Q: What surface of the target does the binder cover?

A: The target is a Wzt C-terminal domain-containing protein from unclassified Candidatus Rokubacteria. The binder, a 74-residue minibinder, covers an exposed strand edge, a hydrophobic patch beside it and nearby charged loops.

Q: Here is the target sequence: MLKAMLVCDLVIREEGTRKVSLIGVTHRISASRFPTTTRTLGVYAALTDALGAYRMRLDLTRLEDPTVTEQVGDLTVVFHDRNSLGEVTFDLSDLVLERPGTYQFRLRSDERVVGIVSLDVVQSLQAGGGP

And here is the starting binder: GRPRDADGLISYFFLVVFRPPGGEPQEHVIILSADDDAEAEREVRDRAVRVLMDYHDLTDAADVRARLTVRQLN

The two are predicted to dock like this:
């Protein structure tokens, strides 16, 4: 069961304490030119009522042309307690976004989509040279 | 309600808004486990200050703390 799914600039995990900090939570990014490359981007998902090992895959699609879908993450997680928060994090470096649009990250377990989060990517008018 | 895990702890989700001097507000989310709301509120503020000081290379913890707002989401 999906409890939360978020996009952020950086995921920070504290060892041994089960604390997670999502820095710069966002639903929108802008760039002056395309294609654009993000420096870092984090995708966080929290699940409940899950037990056992799961292979989790993360897809990215632009809703304006969903036939172009890219797998951007793939990992295995093990959940030991149905009442604990089952956390899945993806650290995405150097993600290339070809065009502005409405992007959607889709988290899959096997062939089933278990979570979705959107990211609006917009073109800014200012090409970096401002006064 | 919010269930307790095998260790008796509740999972908390906090929205942390940081307003740096001369900058736009920044939204962060901190997730942690705690025994109760009072413990969670104390822990999230302490962690937010520590993480934001490190991320932004800041040295004045009291100033960072004064620029935070914290809201429980769950």

How are the swaps judged?

A: Structures and outcomes alike are computed, not measured, with each change in binding reflecting how a structure prediction model rates that variant's interface. Each round builds on the best design so far and is compared with it.

Q: What happens in the first round, with F13W/H28K?

A: The pair is strongly disfavored by the calculation. The binder's Phe13, in its first strand, rests on target Ala4, Ala46 and Leu85, while His28, in its second, touches target Ile23 and hydrogen-bonds to the Gly24 backbone. The variant has no reliable placement. Tryptophan may be too bulky, but either swap could be responsible.

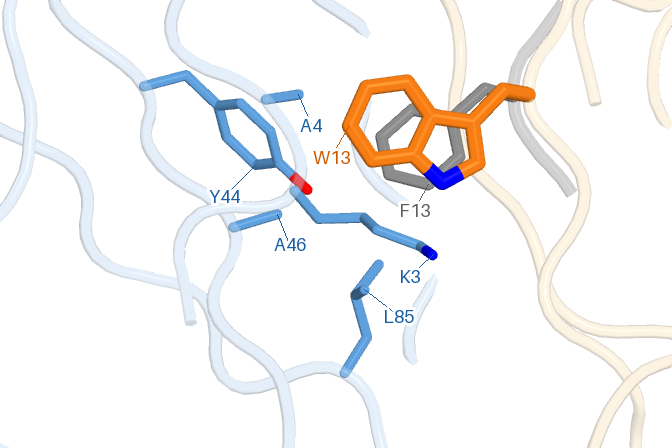
F13W overlaid on the earlier pose near target Ala4, Ala46 and Leu85, with the old side chain gray, the new one orange and target residues blue. Only one of the repeated predictions is pictured each time, with dashes for its possible hydrogen bonds; some don't hold up in repeat predictions, and the text doesn't count them.

Q: What about I30N?

A: It is expected to be a much weaker binder. Ile30, in the binder's second strand, lies against target Ser21, and with asparagine the model cannot settle on a pose. Isoleucine's branched, nonpolar side chain probably supports both the strand and that contact.

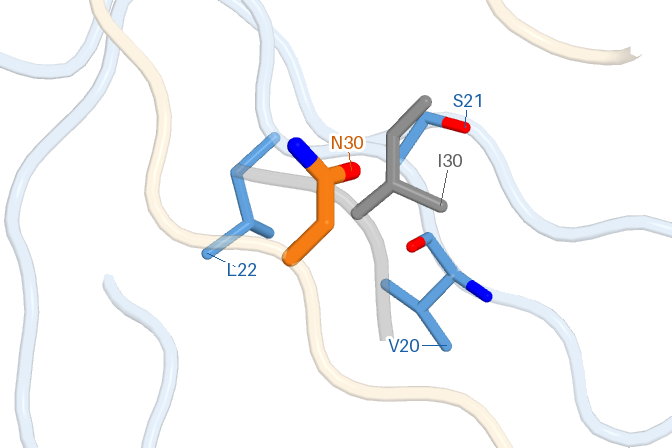
I30N overlaid on the earlier pose beside target Val20, Ser21 and Leu22.

Q: How does I31R/E43K fare?

A: The calculation heavily disfavors it. The binder's Ile31, also in the second strand, nestles against target Val20, Leu22 and Tyr44. Arginine keeps the backbone bond to Val20 but leaves that hydrophobic cluster, reaching target Leu85 and forming a salt bridge with Glu87. In the binder's helix, Lys43 loses the salt bridge Glu43 made with target Lys19. Both losses plausibly matter.

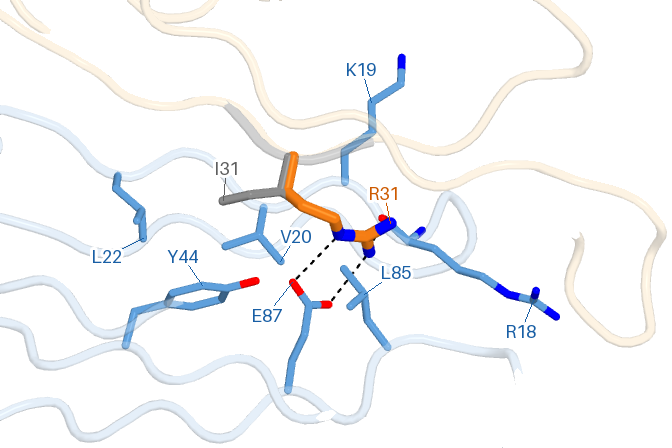
I31R among target Val20, Leu22, Tyr44, Leu85 and Glu87.

Q: And F13Y on its own?

A: A far weaker binder is expected, and no dependable pose emerges. Tyrosine adds only a hydroxyl, which suggests that the nonpolar patch under the binder's Phe13 has little room for a polar tip.

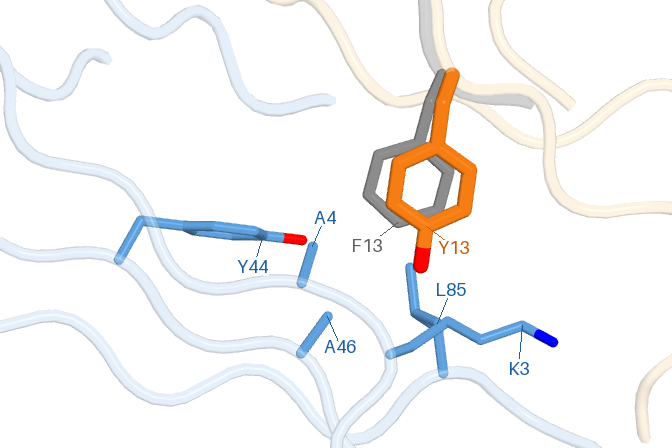
F13Y overlaid on the earlier pose near target Ala4, Ala46 and Leu85.

Q: What does G1S/R50K do?

A: It is strongly favored by the calculation and becomes the best design so far. Binder position 1 makes no lasting contact either way. Arg50, in the helix, paired with target Glu14 but sat near the like-charged Lys19; Lys50 does neither. The binder's Arg4 gains a backbone hydrogen bond to target Asn83, while Arg47 loses its bond to target Ser21. Relieved repulsion may help, but neither swap can be credited alone.

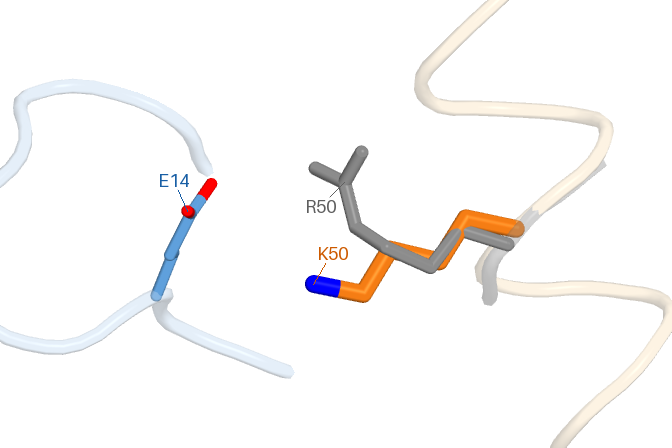
R50K shown with target Glu14.

Q: Building on that, what about I30D/E43H?

A: This variant is expected to bind far more weakly, and its placement is uncertain. The binder's Glu43 now only grazes target Lys19, so suspicion falls on replacing Ile30 beside target Ser21. Aspartate, like asparagine, is polar and poorly suited to strands.

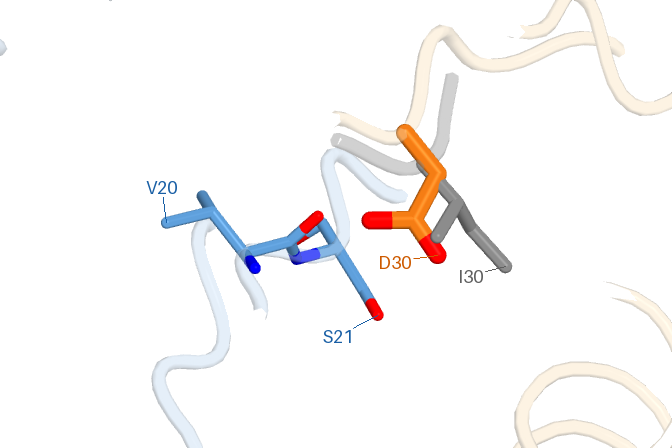
I30D overlaid on the earlier pose beside target Val20 and Ser21.

Q: How about V29L/L32Q?

A: The calculation sharply disfavors these second-strand swaps. The binder's Val29 contacts target Leu6, Leu22 and Val25; leucine keeps the backbone pairing with Leu22 but misses Val25. Position 32 is peripheral before and after. The binder's N-terminal loop also shifts, breaking Asp5's salt bridge with target Arg18. Valine may simply fit better, though the swaps are not separated.

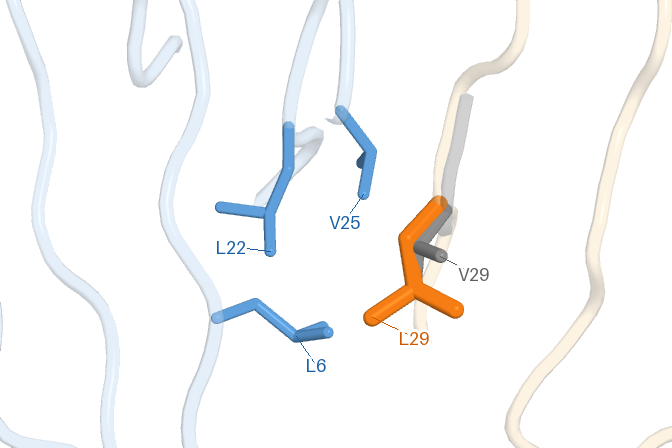
V29L with target Leu6, Leu22 and Val25.

Q: What comes of F13M/I31M?

A: It is expected to be a weaker binder. The binder's Met31 retains isoleucine's partners, but Met13 touches only target Ala4, giving up Ala46 and Leu85. A flexible chain probably covers this patch less well than a flat ring.

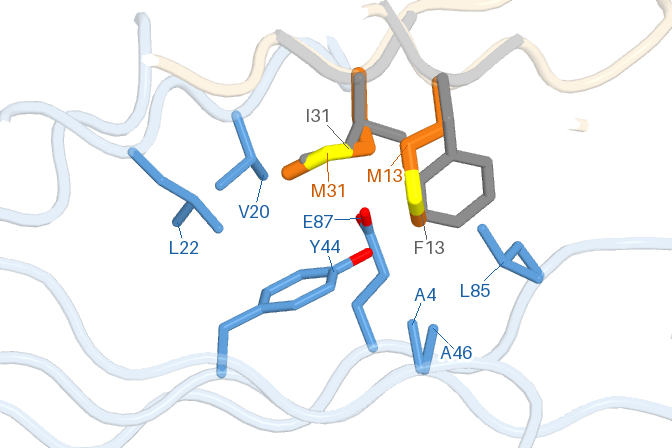
F13M/I31M with target Ala4, Val20, Leu22, Tyr44, Ala46 and Leu85.

Q: And F13E?

A: Glutamate is strongly disfavored, leaving no trustworthy pose. Replacing the binder's ring with a charge against target Ala4, Ala46 and Leu85 likely sacrifices hydrophobic contact and adds a cost for shedding water.

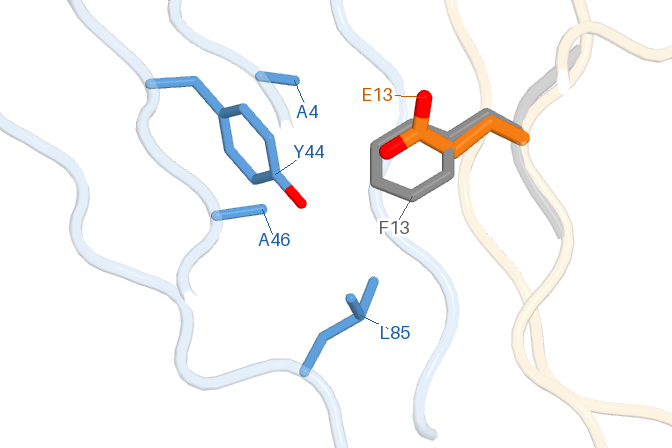
F13E overlaid on the earlier pose near target Ala4, Ala46 and Leu85.

Q: Where does L9Q/H28Y land?

A: It is expected to be a much weaker binder, with no convincing docked arrangement. The binder's Leu9, in a loop, only brushes target Arg18, whereas His28 engages target Ile23 and Gly24. Losing histidine may be the trouble, but Leu9 could also support the binder's fold.

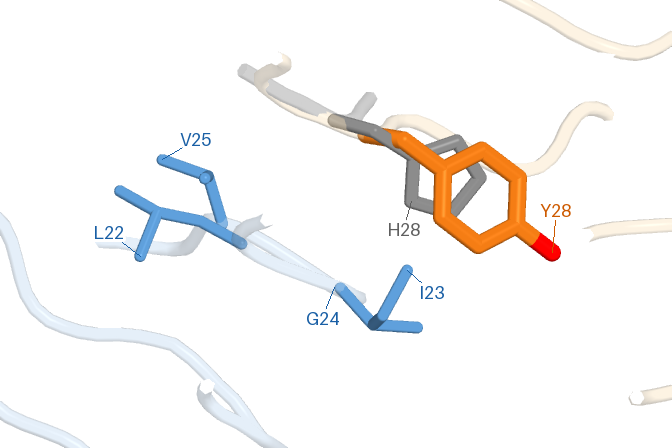
H28Y near target Leu22, Ile23, Gly24 and Val25.

Q: What about E27K/E43M?

A: The calculation is about neutral, so the best design so far stays. Binder position 27, in the second strand, keeps its backbone bond to target Val25 and adds one to Gly24. Such bonds need no particular side chain, which may explain the tolerated charge reversal. Met43, like Glu43, hardly reaches target Lys19.

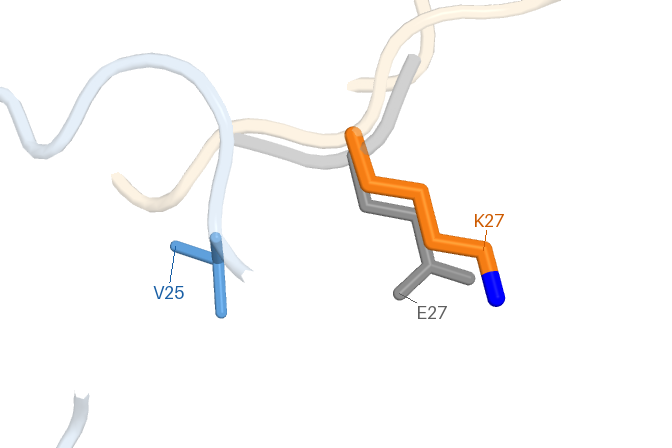
E27K beside target Val25.

Q: How does S11E/I31M turn out?

A: A far weaker binder is expected. The binder's Ser11, in the first strand, sits against target Leu85; glutamate keeps that contact and bonds to the Leu85 backbone. Met31 again retains isoleucine's partners. However, the binder's loop loses its links to target Asn83 and Arg18, perhaps displaced by the longer Glu11.

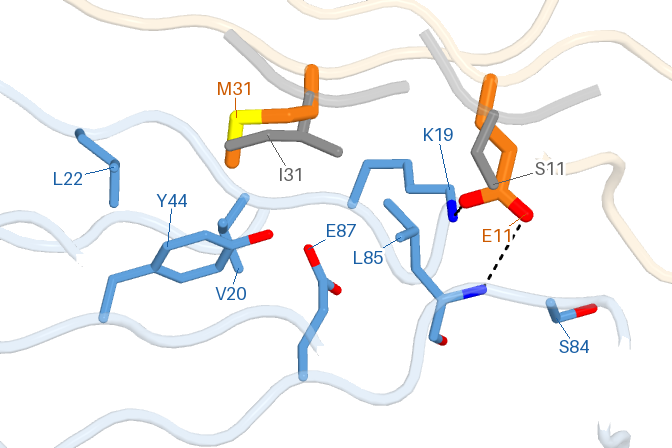
S11E/I31M with target Val20, Leu22, Tyr44 and Leu85.

Q: What does D5F do?

A: It is disfavored by the calculation. The binder's Asp5, in the N-terminal loop, forms a salt bridge with target Arg18 and touches Ser84, though it lies near the like-charged Asp81. Phenylalanine settles on target Leu85 and Glu87 instead, and the loop loses its bonds to Asn83 and Asp81. The new packing apparently fails to repay those polar contacts.

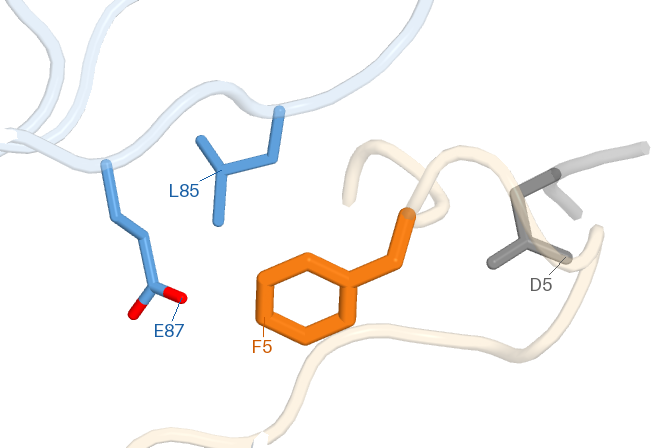
D5F near target Leu85 and Glu87, with the old binder overlaid on the new pose.

Q: And S11L/E27N?

A: This pair is expected to bind much more weakly. The binder's Leu11 still touches target Leu85, and Asn27 pairs with the target backbone as Lys27 did. The loop again loses target Asn83 and Arg18, hinting that position 11 needs to be small, although neither swap there is tested alone.

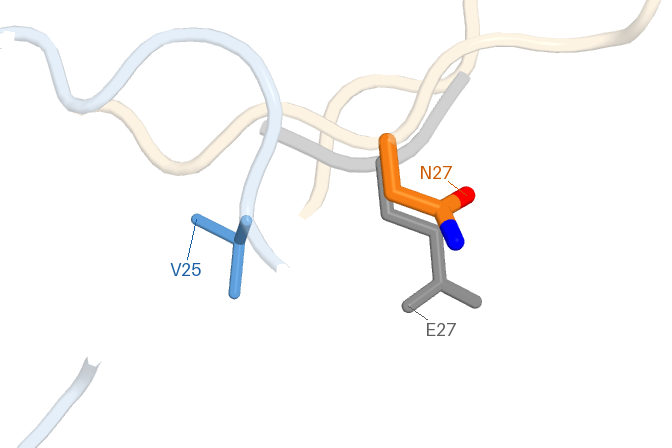
E27N beside target Val25.

Q: What happens with I31L?

A: The calculation strongly disfavors it. The binder's Leu31 keeps the backbone bond to target Val20 and still touches Val20, Leu22 and Tyr44, so the contacts do not explain the drop. Isoleucine's particular shape and preference for strands may matter.

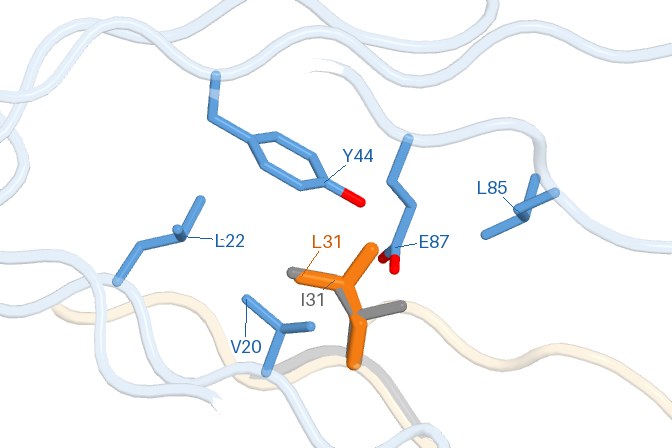
I31L with target Val20, Leu22 and Tyr44.

Q: How about L9M/F13Y?

A: It is expected to be a far weaker binder. The binder's Met9 loses leucine's faint contact with target Arg18. Tyr13 has a pose this time, but touches only target Leu85, missing Ala4 and Ala46. That fits the idea that the hydroxyl is unwelcome.

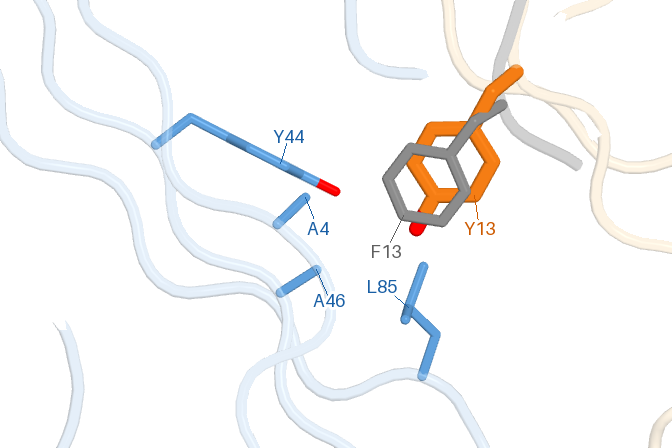
F13Y with target Ala4, Tyr44, Ala46 and Leu85.

Q: What does R47Q do?

A: It is expected to be a stronger binder and becomes the best design so far. Arg47, in the binder's helix, paired with target Glu14 while lying against the positive Lys19. Glutamine stays against Lys19 and hydrogen-bonds to target Ser21, and the binder's Lys50 takes over the Glu14 salt bridge. A neutral side chain probably suits this mixed-charge spot better.

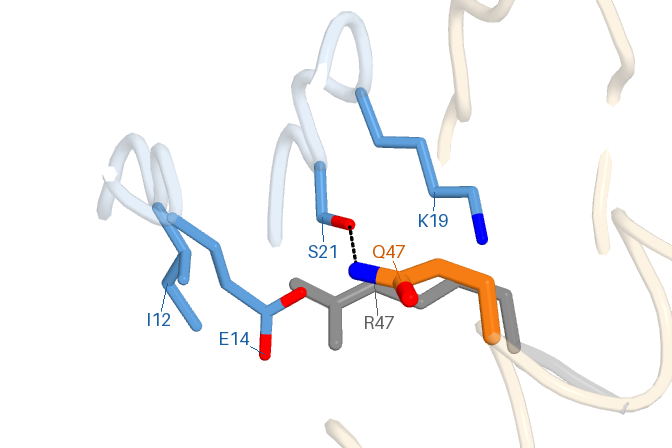
R47Q with target Glu14, Lys19 and Ser21.

Q: And A6E?

A: The calculation sees essentially no change, so the swap is not kept. This binder loop position retains its backbone bond to target Asp81. Glutamate adds contact with Asp81 but also brings like charges together, and the two effects may cancel.

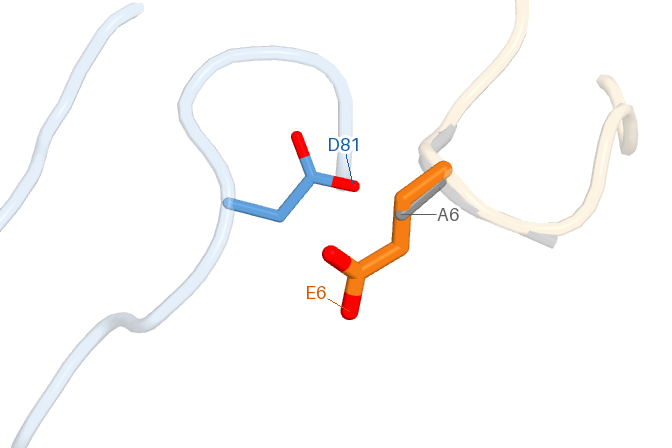
A6E beside target Asp81.

Q: Which design is best overall?

A: The one carrying G1S/R47Q/R50K, which is expected to be a much stronger binder than the start and has a confidently predicted interface: SRPRDADGLISYFFLVVFRPPGGEPQEHVIILSADDDAEAEREVRDQAVKVLMDYHDLTDAADVRARLTVRQLN

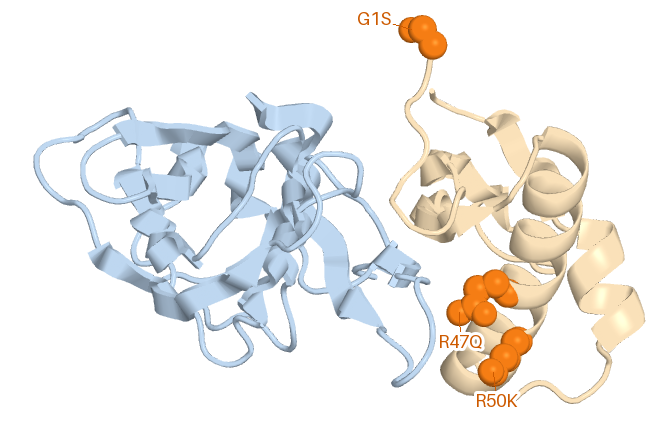
The final complex, with the target pale blue, the binder pale orange and side chains that differ from the start as orange spheres.

Q: So what does this target want from a binder?

A: The predictions favor a strand, binder positions 27 to 31, whose backbone pairs with target Val20, Leu22, Gly24 and Val25. Along it they favor branched, nonpolar Ile30 and Ile31, with even leucine disfavored at 31. Swaps of His28 and Val29 also fare badly, though only in pairs. Beside the strand, the nonpolar patch of target Ala4, Ala46 and Leu85 is best covered by the binder's Phe13; every bulkier, polar or flexible replacement tried belongs to a disfavored design.

Around this core, the predictions favor an acidic binder Asp5 facing target Arg18, and probably a small residue at 11. In the helix, they favor neutral Gln47 by target Lys19 and Ser21, with Lys50 meeting Glu14. Binder positions 6, 27 and 43 tolerate some change. They argue against putting charge on the hydrophobic patches, crowding positive residues around target Lys19, and trading the loop's polar contacts for extra bulk.